# Redesigning a nanobody against an SRPBCC domain-containing protein

The target is an SRPBCC domain-containing protein from the Bacteroidota/Chlorobiota group, and the sequence used may be only one domain of it. The site poses a mixed chemical problem. Its centre is greasy and aromatic, rich in tryptophan and phenylalanine, while its edges carry acids, amides and histidines. A binder has to bury hydrophobic side chains in the middle and still satisfy polar, partly negative surroundings.

Every structure and every binding effect described here was computed from models, not measured, and should be read as a prediction.

Target sequence: MADINHRITIKASAKKIYELIATKEGIQKWLTKEDGWKIKGKENLGDTLLFYFGENHHEMRVSKLETNKEVKWDCTVGHPEWIGTSVTFIIESKGDENILHFAHKGWTKQTNFFKQCNQVWEGSLIDIKNVVEAK

Starting nanobody: QVQLQESGGGLVQAGGSLRLSCAASGSSIDSKVMGWYRQAPGKQRELVAHSTISGTTDYADSVKGRFTISRDNAKNTVYLQMNSLKPEDTAVYYCNAEKLGLFDGPIDYWGQGTQVTVSS

The predicted pose of the binder on its target:
């Protein structure tokens, strides 16, 4: 098993960060830059979000929602290497700043696709920081 | 889509310096692997330098110690500082942005190139 892990310090409230990662509207602000990329489905606990990349998609079940603290998605349908993995976001308060901890856990092997996703997720955290701090 | 515009090329004497710029538009460079490549007449395009999303840099052996890649994410611009230039550095220099996906393989974007000529 292998995990992707990243963290980034964000000068914004936990509430603003949480809204960006827990809602479709928020996620669209940092993850929707690719042609053909769309979010469908619902973002409530137990619901499924669908992340489309053209004709392909991942179905991500929302398995944990802790307001202003944690969001977890479990991949149930998608790229074969994603199925059975989990994505987690954890917000850790540090005074007037917050640390956003990201993990994409449960990869069976560190393939070239694993390494590609590792870099994309790192860029995604930078995008989240830029979006939330621009206000 | 990402558009890349190189500038800063020109004619320079051996031992001199140039700074190439690559201004990006249409998308942010801070989520991309950025690189500089060069192609001399009759030769294949070769990697000169690249910068990963995390800021890790790597250089071709022939330029290590003389060239430096850097980013200014606020200006959405990548630079190549070229010092101690040699005639063998003469080439068209291309900026590259590599957009990585969460399902499919990478998409490369290329600039039009800028000529660097180093005279003896």
């Amino acid at each position: 098993m292998a995990d992707i892990n990243h963290r980034i310090t964000i000068k914004a409230s936990a509430k603003k960060i949480y809204e960006l990662i827990a809602t479709k509207e928020g996620i669209q602000k940092w993850l929707t830059k690719e042609d053909g990329w769309k979010i469908k489905g619902k973002e409530n606990l137990g619901d499924t979000l669908l992340f489309y990349f053209g004709e392909n998609h991942h179905e991500m079940r929302v398995s944990k929602l802790e307001t202003n603290k944690e969001v977890k998605w479990d991949c149930t349908v998608g790229h074969p290497e994603w199925i059975g993995t989990s994505v987690t976001f954890i917000i850790e308060s540090k005074g007037d700043e917050n640390i956003l901890h990201f993990a994409h856990k449960g990869w069976t092997k560190q393939t070239n696709f694993f390494k590609q996703c590792n870099q994309v997720w790192e860029g995604s955290l930078i995008d989240i920081k830029n979006v939330v701090e621009a206000k | 889509q990402v558009q890349l515009q190189e500038s800063g090329g020109g004619l320079v004497q051996a031992g001199g310096s140039l700074r190439l710029s690559c201004a990006a538009s249409g998308s942010s460079i801070d989520s991309k692997v950025m690189g500089w490549y060069r192609q001399a007449p009759g030769k294949q395009r070769e990697l000169v330098a690249h910068s990963t999303i995390s800021g890790t840099t790597d250089y071709a052996d022939s330029v290590k110690g003389r060239f430096t890649i850097s980013r200014d994410n606020a200006k959405n611009t990548v630079y190549l500082q070229m010092n101690s230039l040699k005639p063998e550095d003469t080439a068209v220099y291309y900026c590259n942005a590599e957009k990585l996906g969460l399902f499919d393989g990478p998409i490369d974007y290329w600039g039009q190139g800028t000529q660097v000529t180093v005279s003896s």

Residues are numbered sequentially along each chain, not by an antibody scheme. In the starting model, the binder's third loop, CDR3, did most of the work. Its Leu102 lay against the target's Phe53, Trp82, Cys117, Val120 and Trp121, and its Phe103 covered Phe53, Asn56, His57, His58, Gly78 and His79. The backbones of Gly101 and Asp104 hydrogen-bonded to the target's Gln116, and that of Leu102 to His58. In CDR1, Asp30 contacted the target's Ile126 and Asn130, and Ser31 met Gly123. In CDR2, Ile53 touched Gln119 and Glu122. This nanobody was the first lead.

## p.Gly101Asn

Evaluated p.Gly101Asn. This binder was predicted to bind about as strongly as the current lead, which was kept. Gly101, in CDR3, had offered the target only a backbone hydrogen bond to Gln116. Asn101 kept that bond and added side-chain contact with the target's Phe53, while the neighbouring binder residue Lys99 gained a hydrogen bond to the backbone of the target's Asp35. A polar amide is a modest partner for an aromatic ring, which may be why the extra contact brought no predicted gain.

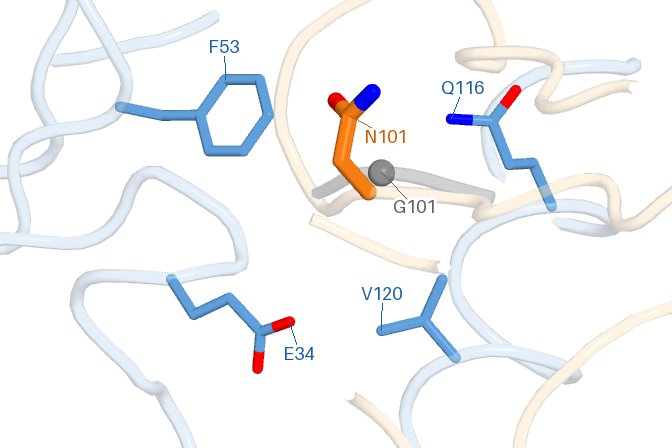
Close-up of p.Gly101Asn, with the old side chain gray, the new one orange and the target's residues, including Phe53 and Gln116, blue. Only one of the repeated predictions is pictured each time, with dashes for its possible hydrogen bonds; the description keeps to bonds found in a majority of the models.

## p.Ser54His/p.Gly101Met/p.Phe103His

What p.Ser54His/p.Gly101Met/p.Phe103His did to binding was, by prediction, weaken it, and the current lead stayed in place. Ser54, in CDR2, had only grazed the target's Glu122. Gly101 supplied its backbone bond to Gln116, and Phe103 filled a broad patch from Phe53 to His79. The model gave no trustworthy placement for the three new side chains, so their contacts cannot be compared. Exchanging phenylalanine for the more polar histidine in a greasy patch is a plausible cost, but the three replacements were not separated.

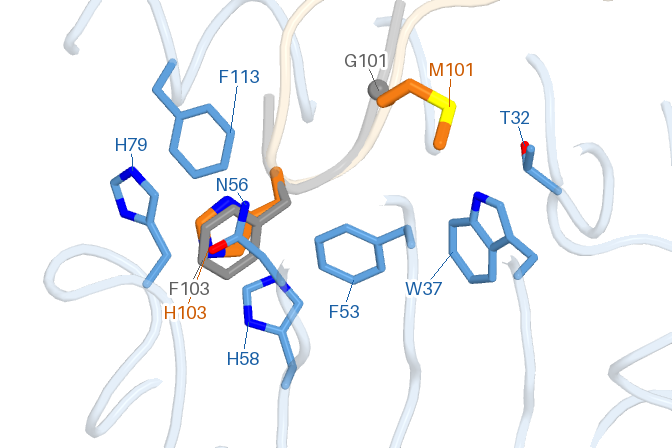
Close-up of p.Phe103His and p.Gly101Met, with the target's Phe53, His58, His79 and Phe113 among the residues drawn.

## p.Leu102Tyr/p.Phe103Tyr/p.Gly105His

Scoring p.Leu102Tyr/p.Phe103Tyr/p.Gly105His suggested poorer binding to the target, so the current lead was retained. All three positions are in CDR3. Leu102 and Phe103 were the main hydrophobic contacts, against the target's Trp82 and Phe53 among others, and Gly105 lightly brushed Gln116. No reliable interface emerged for the variant. Two added hydroxyl groups may have been unwelcome in a mostly hydrophobic area, though the histidine could equally have been at fault.

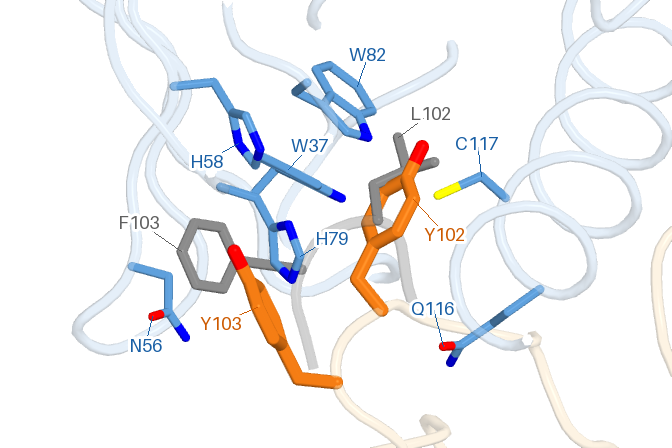
Close-up of p.Leu102Tyr and p.Phe103Tyr, with the target's Trp37, His58, Trp82 and Cys117 among the residues drawn.

## p.Gly105Ala

Computed for p.Gly105Ala: weaker binding to the target. The current lead was unchanged. Gly105 sits late in CDR3, where it made slight contact with the target's Gln116. The replacement adds a single methyl group, yet the model could no longer place the residue with confidence. Glycine tolerates backbone shapes that other residues do not, so the loop may depend on that freedom here; the contacts themselves do not settle it.

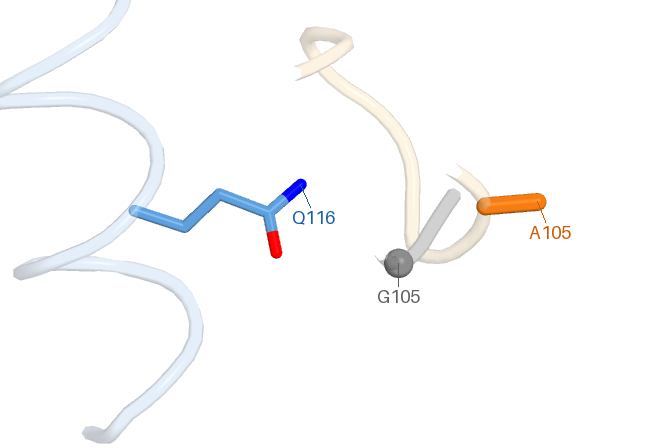
Close-up of p.Gly105Ala beside the target's Gln116.

## p.Ser28His

It was the p.Ser28His variant whose binding was assessed here, and that binding was predicted to be stronger than the current lead's. The variant became the new lead. Ser28, at the start of CDR1, had no steady contact with the target. His28 reached the target's Glu34 and lay against it. Histidine is larger than serine and can carry a positive charge, which would suit an acidic neighbour.

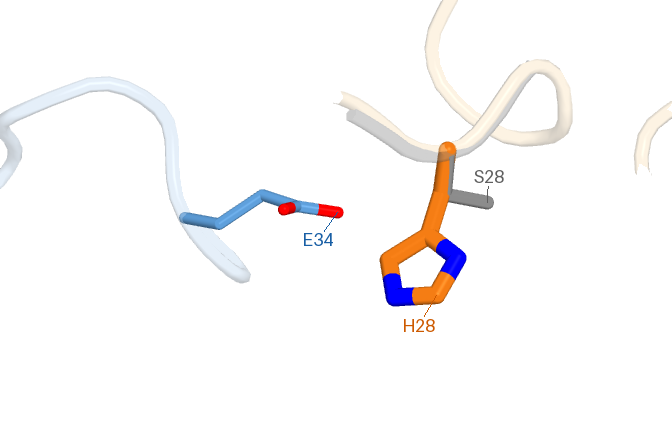
Close-up of p.Ser28His near the target's Glu34, with the old binder laid onto the new pose.

## p.Leu102Val/p.Phe103Asn/p.Gly105Asn

Evaluated p.Leu102Val/p.Phe103Asn/p.Gly105Asn. This binder was predicted to bind far more weakly than the current lead, which still carried only His28. The replacements shortened Leu102, which had faced the target's Trp82, Val120 and Trp121, removed the aromatic ring of Phe103, and put a side chain on Gly105. The modelled contacts for all three were too uncertain to interpret. Lost hydrophobic bulk at 102 and 103 is the likeliest explanation, although the share owed to each position is unknown.

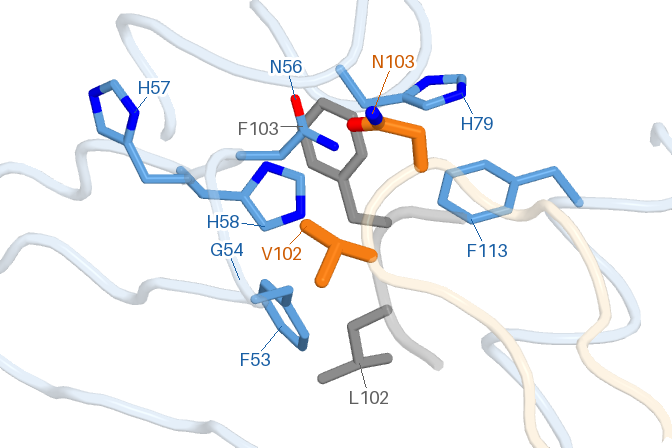
Close-up of p.Leu102Val and p.Phe103Asn, laid onto the earlier design's pose, with the target's Phe53, His58 and Phe113 among the residues drawn.

## p.Asp30Asn/p.Glu98Lys/p.Gly101Arg

What p.Asp30Asn/p.Glu98Lys/p.Gly101Arg did to binding was, by prediction, strengthen it by a large margin, and the triple variant became the new lead. In the previous lead, neither Asp30 in CDR1 nor Glu98 in CDR3 had a steady contact, and Gly101 used its backbone to bond Gln116. Now Asn30 packed against the target's Ile126 and hydrogen-bonded to Asn130, and Arg101 lay against Asp35. Lys98 still touched nothing steadily.

The binder also shifted on the target. His28 now met Asn130, and Ser31 met Gly123 and Ile126, while Leu100 lost Gln116, Leu102 lost its backbone bond to His58, and Phe103 lost His57. All three replacements made the binder more positive, which plausibly suits the acidic residues around this site, but their separate contributions were not resolved.

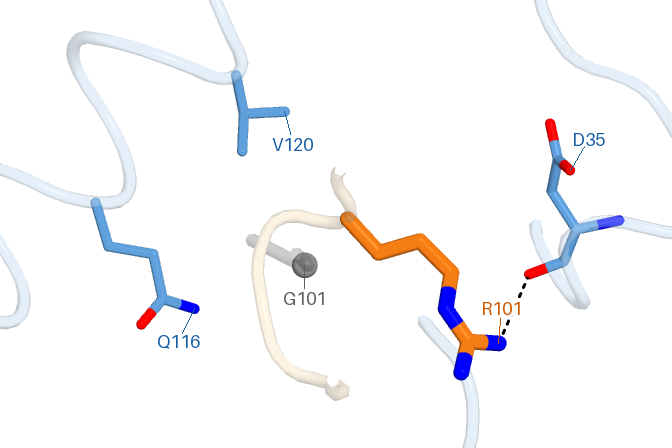
Close-up of p.Gly101Arg, with the target's Asp35, Gln116 and Val120.

## p.Ser31Ile/p.Leu100Lys/p.Arg101Leu

Scoring p.Ser31Ile/p.Leu100Lys/p.Arg101Leu suggested far poorer binding to the target, and the current lead stood. In that lead, Ser31 of CDR1 touched the target's Gly123 and Ile126 and hydrogen-bonded to Asp127. In CDR3, Leu100 rested on Gln119 and Arg101 on Asp35. None of the new side chains could be positioned dependably. Two of the replacements put greasy groups where polar or charged ones had faced target acids, a likely penalty, though the lysine may also have contributed.

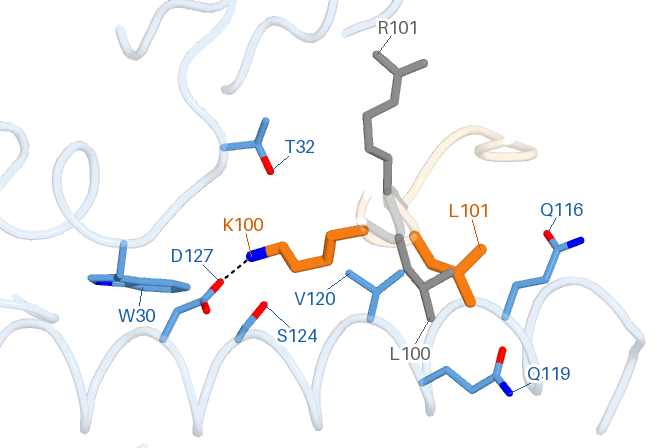
Close-up of p.Arg101Leu and p.Leu100Lys, with the target's Gln116, Gln119, Val120 and Asp127 among the residues drawn.

## p.Ser54Pro

Computed for p.Ser54Pro: far weaker binding to the target. The current lead was kept. Ser54, in CDR2, had made only marginal contact with the target's Glu122, and Pro54 packed against it more fully. The whole binder moved, however. In CDR1, His28 lost Asn130, and Asn30 lost both Ile126 and Asn130. In CDR3, Leu100 gained Gln116, while Arg101 and the backbone of Leu102 gained Glu34. The local gain probably did not make up for the lost CDR1 anchor.

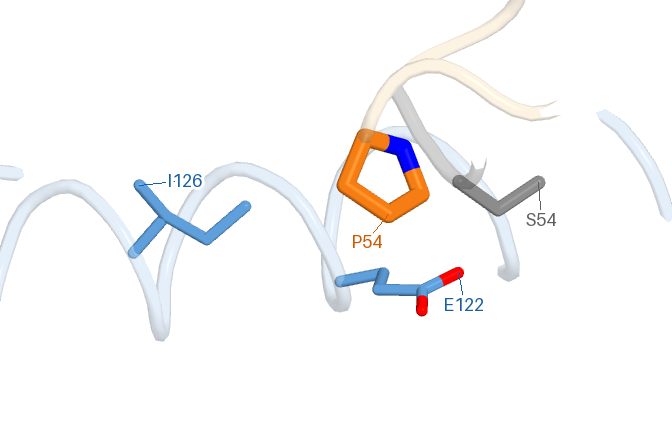
Close-up of p.Ser54Pro, with the target's Glu122 and Ile126.

## p.Leu102Ile/p.Phe103Trp/p.Ile107Leu

It was the p.Leu102Ile/p.Phe103Trp/p.Ile107Leu variant whose binding was assessed here, and that binding was predicted to be about on par with the current lead's, so the lead did not change. All three residues are in CDR3. Ile102 kept the target's Trp82, Cys117, Val120 and Trp121 and added Phe113, but lost the backbone bond to Gln116. Trp103 gave up His79 and Phe113, kept His58 and Trp82, and gained Phe51, Phe53 and a hydrogen bond to His58. Leu107 exchanged Asp35 for Glu34.

Elsewhere, Leu100 reached Val120 and Arg101 formed a salt bridge with Asp35, while Lys99 lost its salt bridge with Asp127. These gains and losses may have roughly cancelled, as might be expected when hydrophobic groups replace one another.

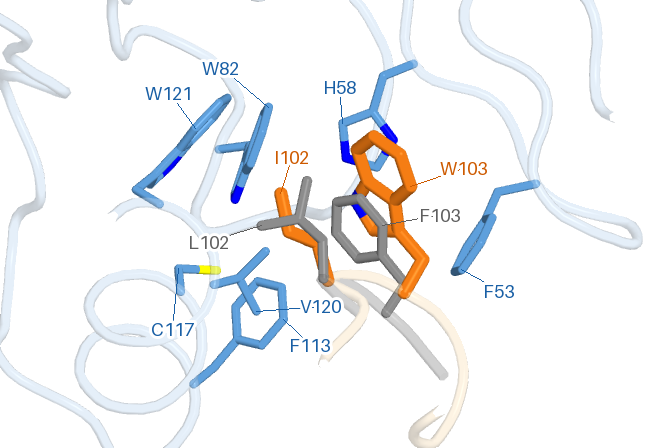
Close-up of p.Leu102Ile and p.Phe103Trp, with the target's Phe53, His58, Trp82 and Trp121 among the residues drawn.

## p.Ser31Leu

Evaluated p.Ser31Leu. This binder was predicted to bind far more weakly than the current lead, which remained in use. Ser31 had touched the target's Gly123 and Ile126 and hydrogen-bonded to Asp127; Leu31 had no steady contact at all. The binder shifted, and His28 and Asn30 also lost their contacts with Ile126 and Asn130. New CDR3 contacts appeared, from Leu100 to Gln116, the Leu102 backbone to His58, and Asp104 to Asn56. Leucine is bulkier than serine and cannot replace its side-chain hydrogen bonding, which probably explains the disrupted CDR1 contact.

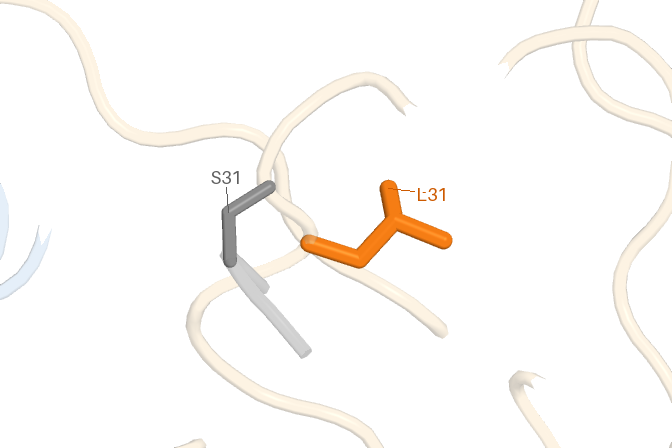
Close-up of p.Ser31Leu, with the old binder laid onto the new pose and no target residue close enough to be drawn.

## p.Tyr109Asp

What p.Tyr109Asp did to binding was, by prediction, weaken it, and the current lead was retained. Position 109, at the end of CDR3, had no steady contact before or after the replacement. Nearby, Arg101 and Asp104 gained contact with the target's Phe53, and Phe103 lost His79. These changes do not clearly explain the result. An added negative charge near the target's acidic Glu34 and Asp35 is one possible cause.

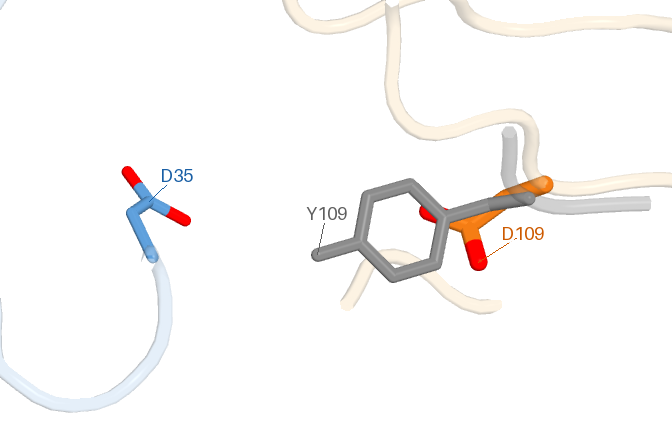
Close-up of p.Tyr109Asp, with the target's Asp35.

## p.Leu102Phe

Scoring p.Leu102Phe suggested better binding to the target, and the variant became the new lead. Leu102, in the middle of CDR3, had rested on the target's Trp82, Cys117, Val120 and Trp121, with a backbone hydrogen bond to Gln116. Phe102 kept all of these and added Trp37. The binder's Ile107 lost its contact with Asp35. A larger aromatic side chain plausibly suits a pocket lined with tryptophans.

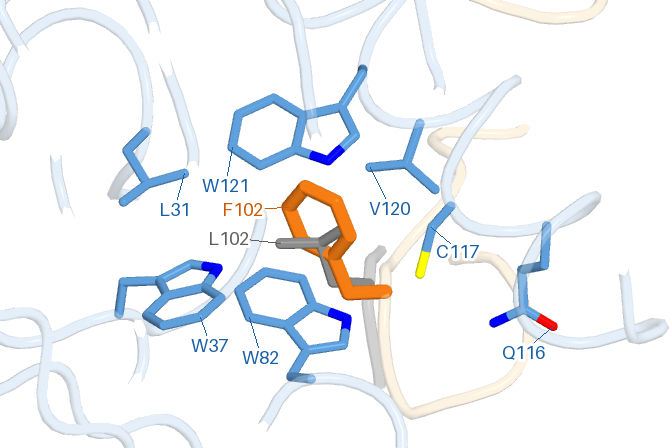
Close-up of p.Leu102Phe, with the target's Trp37, Trp82, Cys117, Val120 and Trp121 among the residues drawn.

## p.Thr52Ser

Computed for p.Thr52Ser: essentially unaltered binding to the target. The current lead, now carrying Phe102, stayed as it was. Thr52, in CDR2, had no steady contact with the target, and neither did Ser52. Removing one methyl group from a residue that does not touch the target would be expected to matter little.

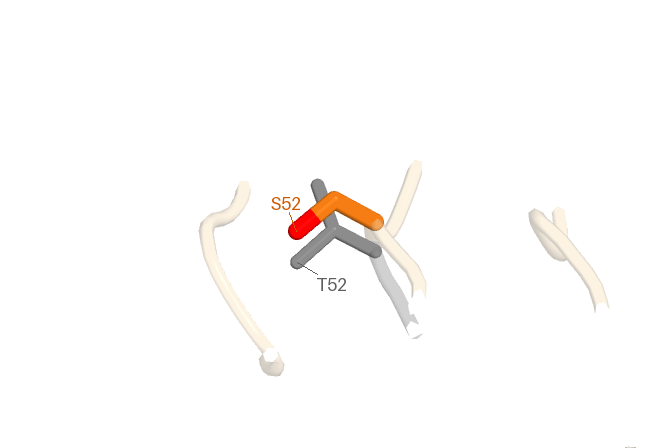
Close-up of p.Thr52Ser, with no target residue close enough to be drawn.

## p.Asn30Ser

It was the p.Asn30Ser variant whose binding was assessed here, and that binding was predicted to be about on par with the current lead's, so the lead was not replaced. Asn30, in CDR1, had packed against the target's Ile126 and hydrogen-bonded to Asn130. Ser30 kept the hydrogen bond but lost the packing. The polar contact may therefore matter more here than the contact with Ile126.

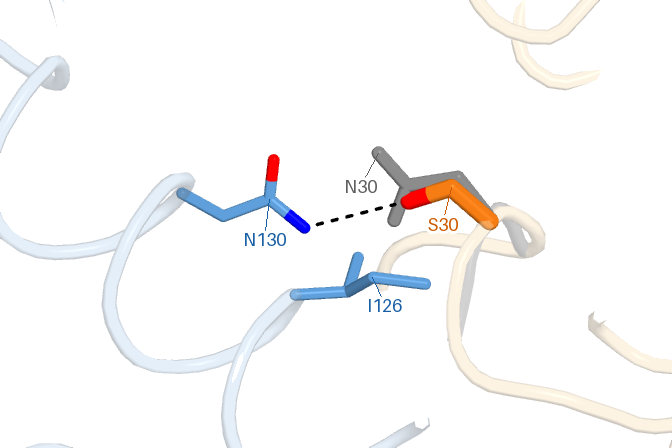
Close-up of p.Asn30Ser, with the target's Ile126 and Asn130.

## The resulting design

The best design overall was the p.Leu102Phe variant, which carries p.Ser28His/p.Asp30Asn/p.Glu98Lys/p.Gly101Arg/p.Leu102Phe relative to the starting nanobody. It was predicted to bind far more strongly than that starting point, through a confidently modelled interface.

Final design: QVQLQESGGGLVQAGGSLRLSCAASGSHINSKVMGWYRQAPGKQRELVAHSTISGTTDYADSVKGRFTISRDNAKNTVYLQMNSLKPEDTAVYYCNAKKLRFFDGPIDYWGQGTQVTVSS

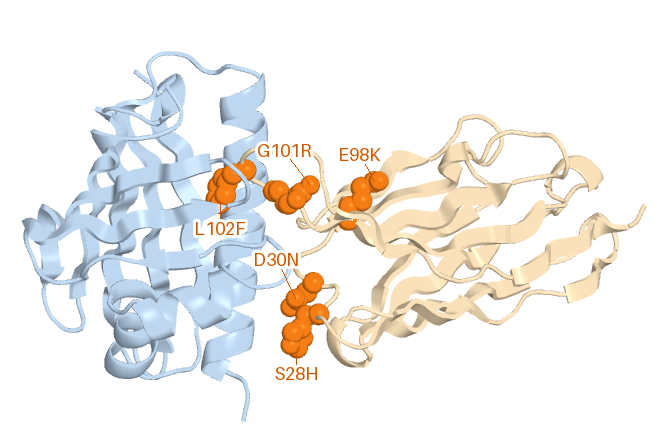
The whole final complex, with the target pale blue, the binder pale orange and the side chains that differ from the start shown as orange spheres.

## What this target wants from a binder

The predictions favor a hydrophobic, aromatic core in CDR3. Position 102 carries much of it, facing the target's Trp37, Trp82, Cys117, Val120 and Trp121. Phenylalanine was the best choice seen there, and isoleucine was tolerated in a combination. Tyrosine and valine appeared only in weaker combinations, so their own effects remain uncertain. Position 103 also seems to need a large hydrophobic ring: phenylalanine served well and tryptophan was tolerated in company, whereas histidine, tyrosine and asparagine all appeared in variants predicted to be weaker.

Around that core, the predictions favor polar and positive groups. Histidine at 28 helped on its own. Serine at 31 looks important, since leucine alone was predicted to be very costly. At 30, a small polar residue that can hydrogen-bond to the target's Asn130 appears sufficient. Arginine at 101 belonged to the most successful combination, but its share of that gain is untested; asparagine there was neutral in the starting design. In the final model, Lys99 forms a salt bridge with the target's Asp127, a contact worth preserving.

The main things to avoid are a greasy residue at 31, proline at 54, any side chain at 105, where even alanine was predicted to hurt, and a negative charge at 109. Position 52 appears free to vary, at least between threonine and serine.